The target is ribosome-binding factor A from Pseudomonadota.

Target sequence: MKRPVKRAFPRARRIEAAIRDSVASMVLKGELKDPRLKQIVISGVEVSRDLQVATIYFIVLGERDQGVLAEQRKALGHAAGYIQRRLAHELELRRAPELRFLVDESFEQGSRIDELLRNL

Starting minibinder sequence: SLWEIALLAAALYVLLESGNHEKDAPKMKRLTEKFEEIMAELSPEEREILKSQQPEYLKIYEKAKKVVEEVEASQ

Predicted complex (target, then binder):
Amino acid sequence: MKRPVKRAFPRARRIEAAIRDSVASMVLKGELKDPRLKQIVISGVEVSRDLQVATIYFIVLGERDQGVLAEQRKALGHAAGYIQRRLAHELELRRAPELRFLVDESFEQGSRIDELLRNL
Amino acid sequence: SLWEIALLAAALYVLLESGNHEKDAPKMKRLTEKFEEIMAELSPEEREILKSQQPEYLKIYEKAKKVVEEVEASQ
């Protein structure tokens, strides 16, 4: 399945990439202490047009039943305030967007892997 | 970047879990080659973070590489 052509503003795309890189760095460096977050990979970020909401997509390496995923979403929710404060400081944003966390289902469907391979 | 390594590890993980190793071996091969490319570009500090904080990514890479080798040997 191909993603639709997106006509995002250049500023929105820069902000999406910056948020993605910052949150991914926090996860990769072990700076989020909750053990429920150890096996998460940040896969993408989408921001709303008014830049008030950022949806952060993640993948789980390991157990992926609904109970485990629910606990990982809770852990991300508990960390959201800390993540927002870090983002506002690191990216020099006047107001950090509200964070939403969604599981990235595109990897299981294969579309994201095909996209990665095309970009190699 | 370390983010690219994480994303490649996730892709390899999904392919390994699918159990369709013969069909997916060409994809796994390309992904492991890119993983190696990006690994060579990492700074010493980034490599230490990967080893100390995210050892699972290297395990996934090594497992995928072994699967590719086994499939190629059987063909």

All structures and binding effects described here are computed predictions, and none was measured experimentally.

The first step, I49T in helix 3 of the binder, leaves predicted affinity essentially unchanged. Threonine rests against target K29 just as isoleucine does, suggesting that this contact tolerates a smaller, more polar side chain. The starting design remains the current lead.

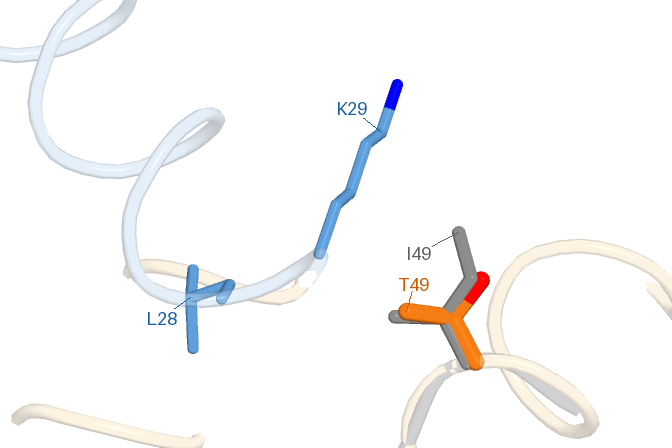
I49T beside target L28 and K29, with the old side chain in gray, the new one in orange and target residues in blue. Dashes in these pictures mark polar contacts in a single prediction; a bond that most other predictions lack is treated as absent in the text.

With L7H in helix 1 and I60M in helix 4, predicted affinity decreases sharply. Binder L7 packs against target S43 and F107. Histidine keeps S43 and hydrogen-bonds to the target backbone at I42, but it loses F107, and binder W3 loses its own bond to I42. Binder I60 only grazes target L61, and methionine makes no lasting contact. A polar ring may suit position 7 poorly, although the two mutations are not separated. Both are dropped.

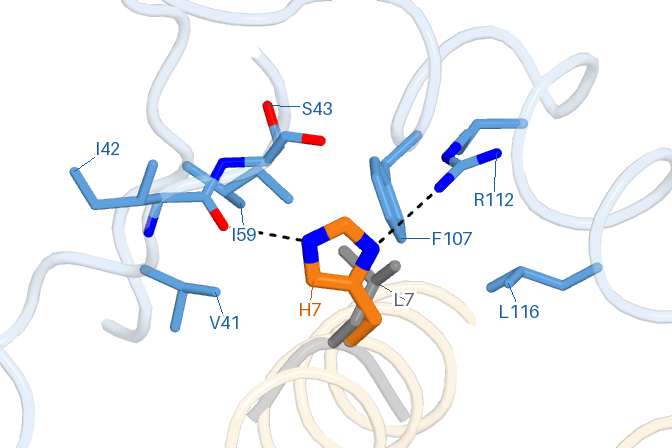
L7H with target I42, S43 and F107.

Combining W3F in helix 1 with Y57D in helix 4 puts the design far behind in the prediction. Phenylalanine preserves the packing on target R20 and A24 but lacks the indole NH that can donate a hydrogen bond to the I42 backbone. Binder Y57 covers target L28, V41 and L61, whereas the short, charged aspartate hardly reaches L61. Binder A6 also loses target V41, and binder Q54 its bond to target V27. Either mutation could account for the decline, and neither is kept.

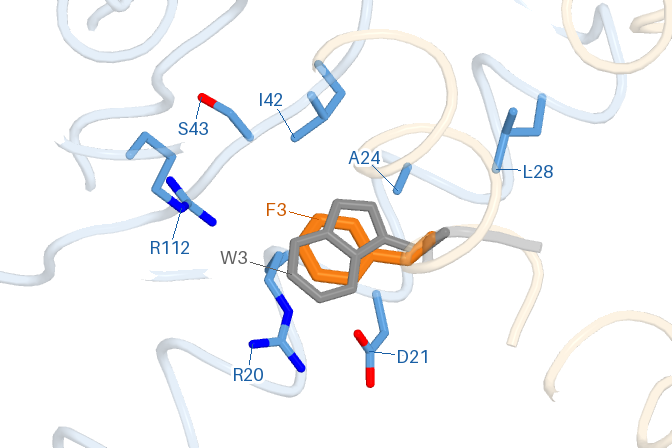
W3F with target R20, A24 and I42.

Y13S, in helix 1, increases predicted affinity. Tyrosine packs on target L61 and G62 and hydrogen-bonds to the G62 backbone; serine gives up the packing but retains the bond. Binder E17 now meets G62, and binder L2 meets target L28. A small hydroxyl side chain may let the helix settle more comfortably against this target loop. The Y13S design becomes the current lead.

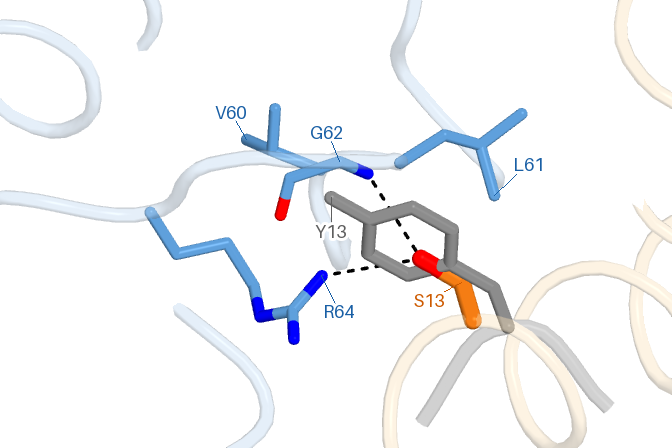
Y13S with target L61, G62 and R64.

R30T, in helix 2, makes no appreciable difference in silico. Threonine still packs on target L117 but lacks arginine's hydrogen bond to that residue's backbone, while binder L8 gains contact with target L120. The bond appears dispensable or compensated, and the current lead keeps R30.

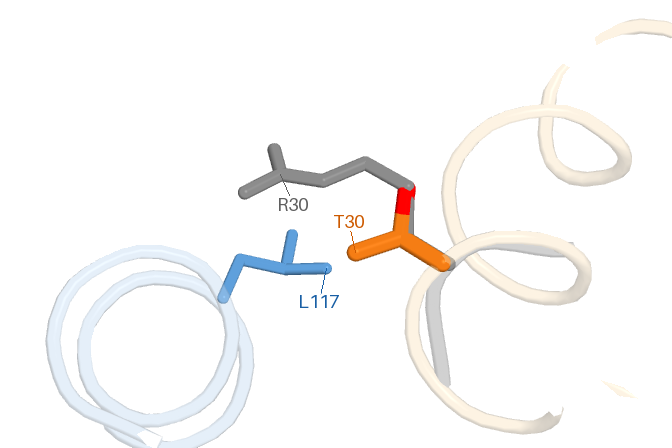
R30T beside target L117.

The variant carrying L7D and R30H is expected to be a much weaker binder. Aspartate trades leucine's contact with target S43 for salt bridges to R20 and R112 and contact with L116. Histidine packs on target L117 and L120 without arginine's backbone bond. Binder W3 loses S43 and, as in the L7H variant, its bond to I42. Since R30T is tolerated, position 7 is the likelier cause: the salt bridges may not repay the cost of placing a charge near nonpolar side chains. The pair is discarded.

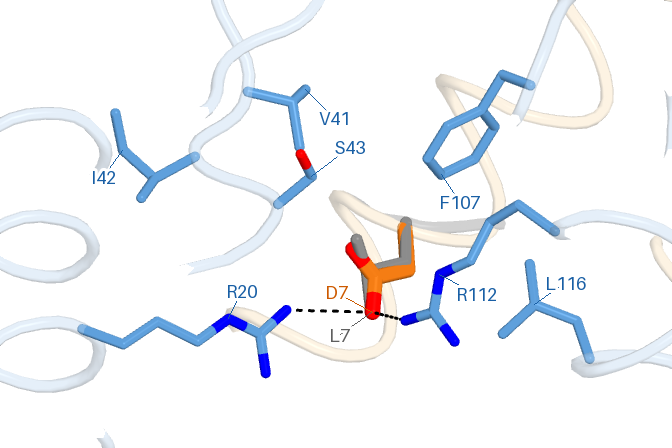
L7D with target R20, S43, R112 and L116.

A9Y in helix 1, together with K27I in helix 2, underperforms the current lead in silico. Alanine only brushes target L61, while tyrosine packs on both V41 and L61. Isoleucine lies against target I113, D114 and L117 but cannot reproduce lysine's salt bridge to D114. Binder S13 also loses its bond to target G62. The lost polar interactions may outweigh the added nonpolar packing, and neither mutation is carried forward.

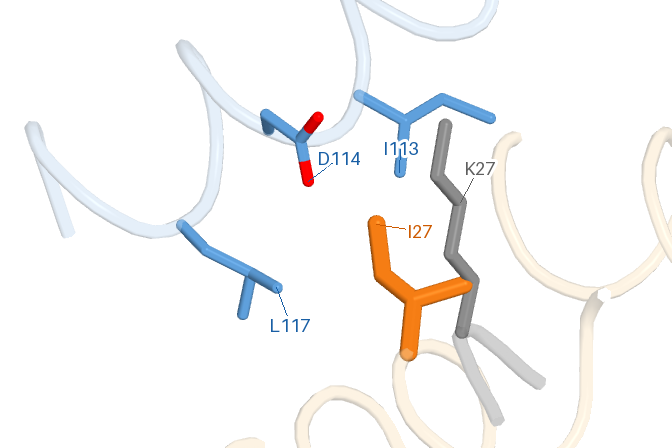
K27I with target I113, D114 and L117.

Predicted affinity decreases with L2A and A6D, both in helix 1. Shortening binder L2 removes its contact with target L28. Aspartate at position 6 stays on target V41 and forms a salt bridge to R20, but binder W3 shifts toward L28, losing R20, A24 and the bond to I42. This rearrangement may cost more than the salt bridge supplies, though it cannot be assigned to one mutation. The current lead stands.

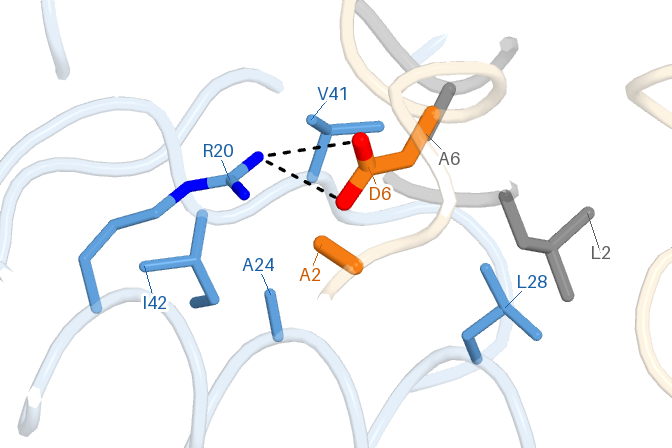
A6D and L2A with target R20, L28, V41 and I42.

Y57W, in helix 4, comes out behind in the prediction. In the current lead, tyrosine spans target L28 and L61, whereas tryptophan retains only L28. The larger ring seems to fit this nonpolar patch less well, so Y57 stays.

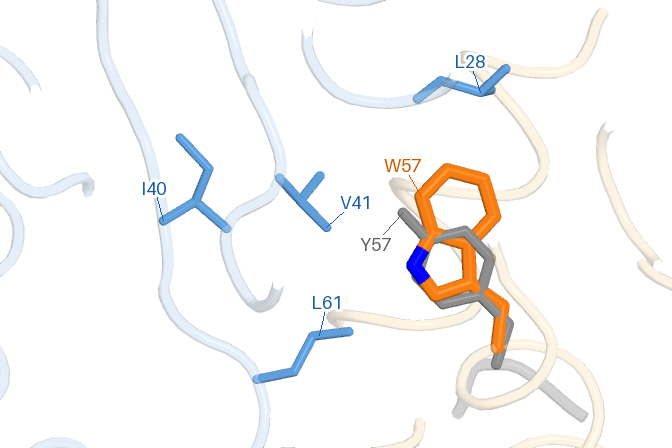
Y57W with target L28, V41 and L61.

A6V, in helix 1, causes a large decrease in predicted affinity. Valine adds target L28 to alanine's contact with V41. Elsewhere, binder A10 loses target F107, and the bonds from binder S13 and R30 to the target backbone disappear, despite new packing on F107 and L120 by other residues. The branched side chain may nudge the helix out of position, and alanine is retained.

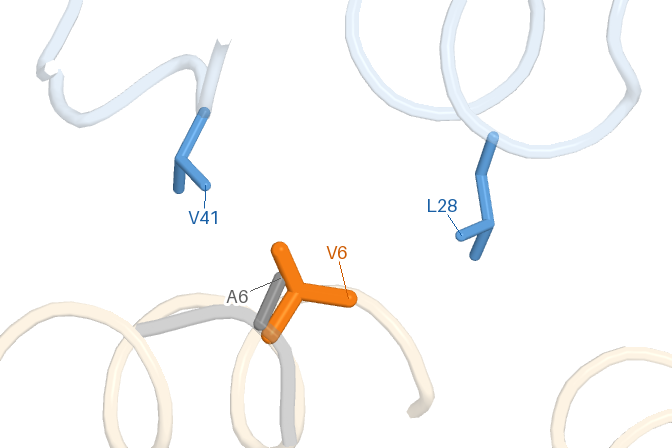
A6V with target L28 and V41.

The helix 1 mutation V14P performs about as well as the current lead in silico. Valine packs on target F107, E108 and I113, while proline only skims F107. Binder E4 and L8 gain target L120, and binder K27 bonds to the target backbone at G110. These gains may offset the losses, but the contacts do not explain why a residue that usually disrupts helices is tolerated. V14 is kept.

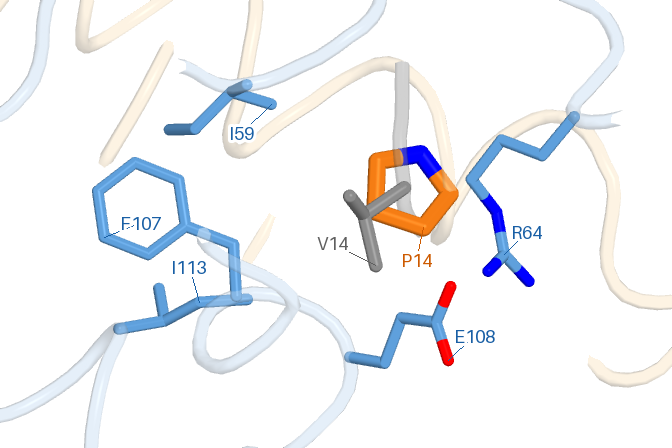
V14P with target F107, E108 and I113.

Pairing W3Q with A11G, both in helix 1, yields a design expected to be a stronger binder. Glutamine gives up tryptophan's packing on target R20, A24 and S43 but preserves the hydrogen bond to the I42 backbone. Glycine leaves only slight contact with target F107 and I113, where alanine packs. Binder E4 and L8 pick up target L120, and binder S13 picks up L61. Less bulk may allow the helix to seat better, although neither mutation can be credited alone. Both join Y13S in the current lead.

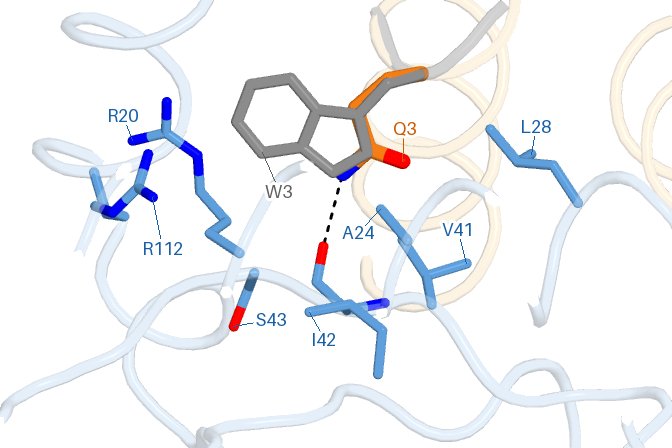
W3Q with target R20, A24, I42 and S43.

A6F underperforms by a wide margin in silico. Like valine, phenylalanine reaches target L28 as well as V41, and again distant contacts suffer. Binder K27 loses its bond to target G110, binder R30 its salt bridge to target D114, and binder Q53 its contact with target K29. Every larger residue tried at position 6 appears in a design with lower predicted affinity, suggesting limited room there. A6 remains.

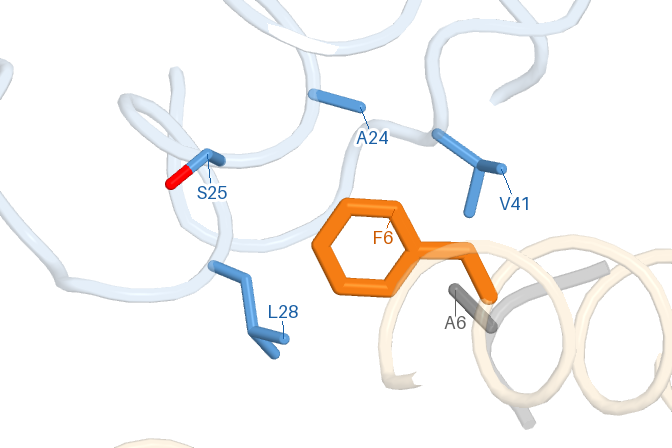
A6F with target A24, L28 and V41.

Q3L and E17Y, both in helix 1, together decrease predicted affinity. Leucine cannot make glutamine's side-chain hydrogen bond and sits only loosely near target I42 and the R20 to L28 stretch. Tyrosine extends glutamate's contact with target G62 to E63, while binder K27 and R30 lose their respective interactions with target G110 and D114. The result fits a preference for a hydrogen-bond donor at position 3, though E17Y may contribute. Neither is adopted.

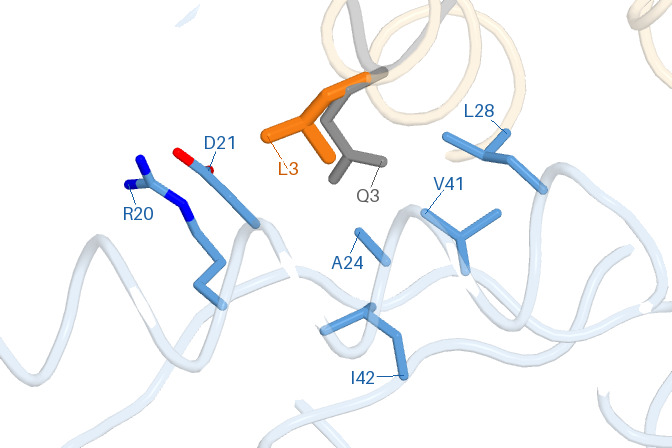
Q3L with target R20, A24, L28 and I42.

With E17G alone, the design is expected to be a weaker binder. Glycine loses the packing on target G62 and scarcely contacts R64. Binder S13 gains a hydrogen bond to R64, but binder A10 loses target V41, and the K27 bond to G110 and R30 salt bridge to D114 again disappear. Lost loop contact and glycine's low helix propensity may both matter, and E17 is retained.

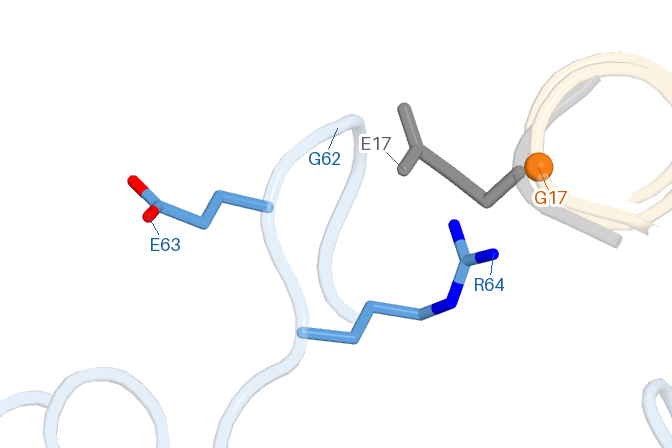
E17G with target G62, E63 and R64.

K34Q, in helix 2, comes out behind the current lead in the prediction. Lysine packs on target L120 and hydrogen-bonds to its backbone; glutamine keeps only the packing. Binder E4 and L8 also lose L120, and binder L7 loses target L116. The longer, charged side chain may help hold this end of the target against both helices, so K34 stays.

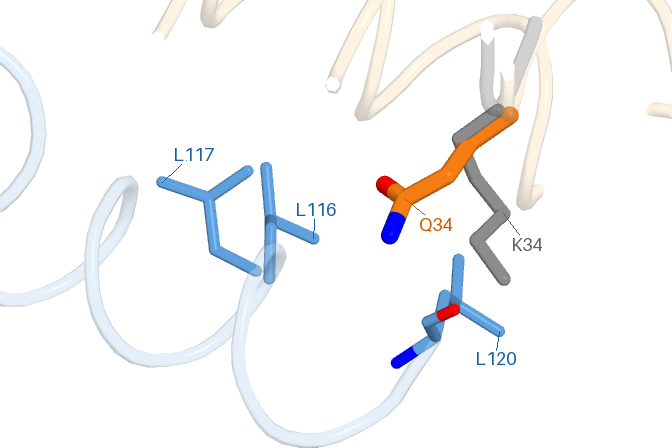
K34Q with target L116, L117 and L120.

The best design overall carries W3Q, A11G and Y13S. It outperforms the starting design in silico, and its interface is predicted with confidence.

Final sequence: SLQEIALLAAGLSVLLESGNHEKDAPKMKRLTEKFEEIMAELSPEEREILKSQQPEYLKIYEKAKKVVEEVEASQ

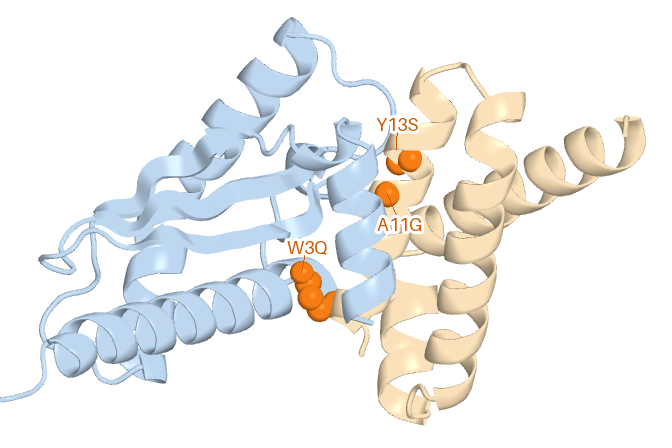
The final complex, with the target in pale blue, the binder in pale orange and side chains that differ from the start as orange spheres.

Against this target, the predictions favor a compact face on binder helix 1 with well-placed hydrogen bonds to the target backbone. Position 3 appears to want a donor for target I42, and position 13 a small hydroxyl residue for target G62. Alanine suits position 6 over target V41, leucine suits position 7 near target S43 and L116, and glycine at position 11 is accepted alongside Q3. Binder E17 is preferred to glycine beside target G62, and binder Y57 to tryptophan over target L28 and L61.

On helix 2, the predictions favor lysine at position 34 for target L120 and, less certainly, at position 27 for target D114. Positions 14, 30 and 49 each tolerate the single mutation tried. They disfavor enlarging position 6 and probably also a polar or charged residue at position 7. Added packing or a new salt bridge brings no predicted benefit in the variants where it displaces existing hydrogen bonds to the target backbone.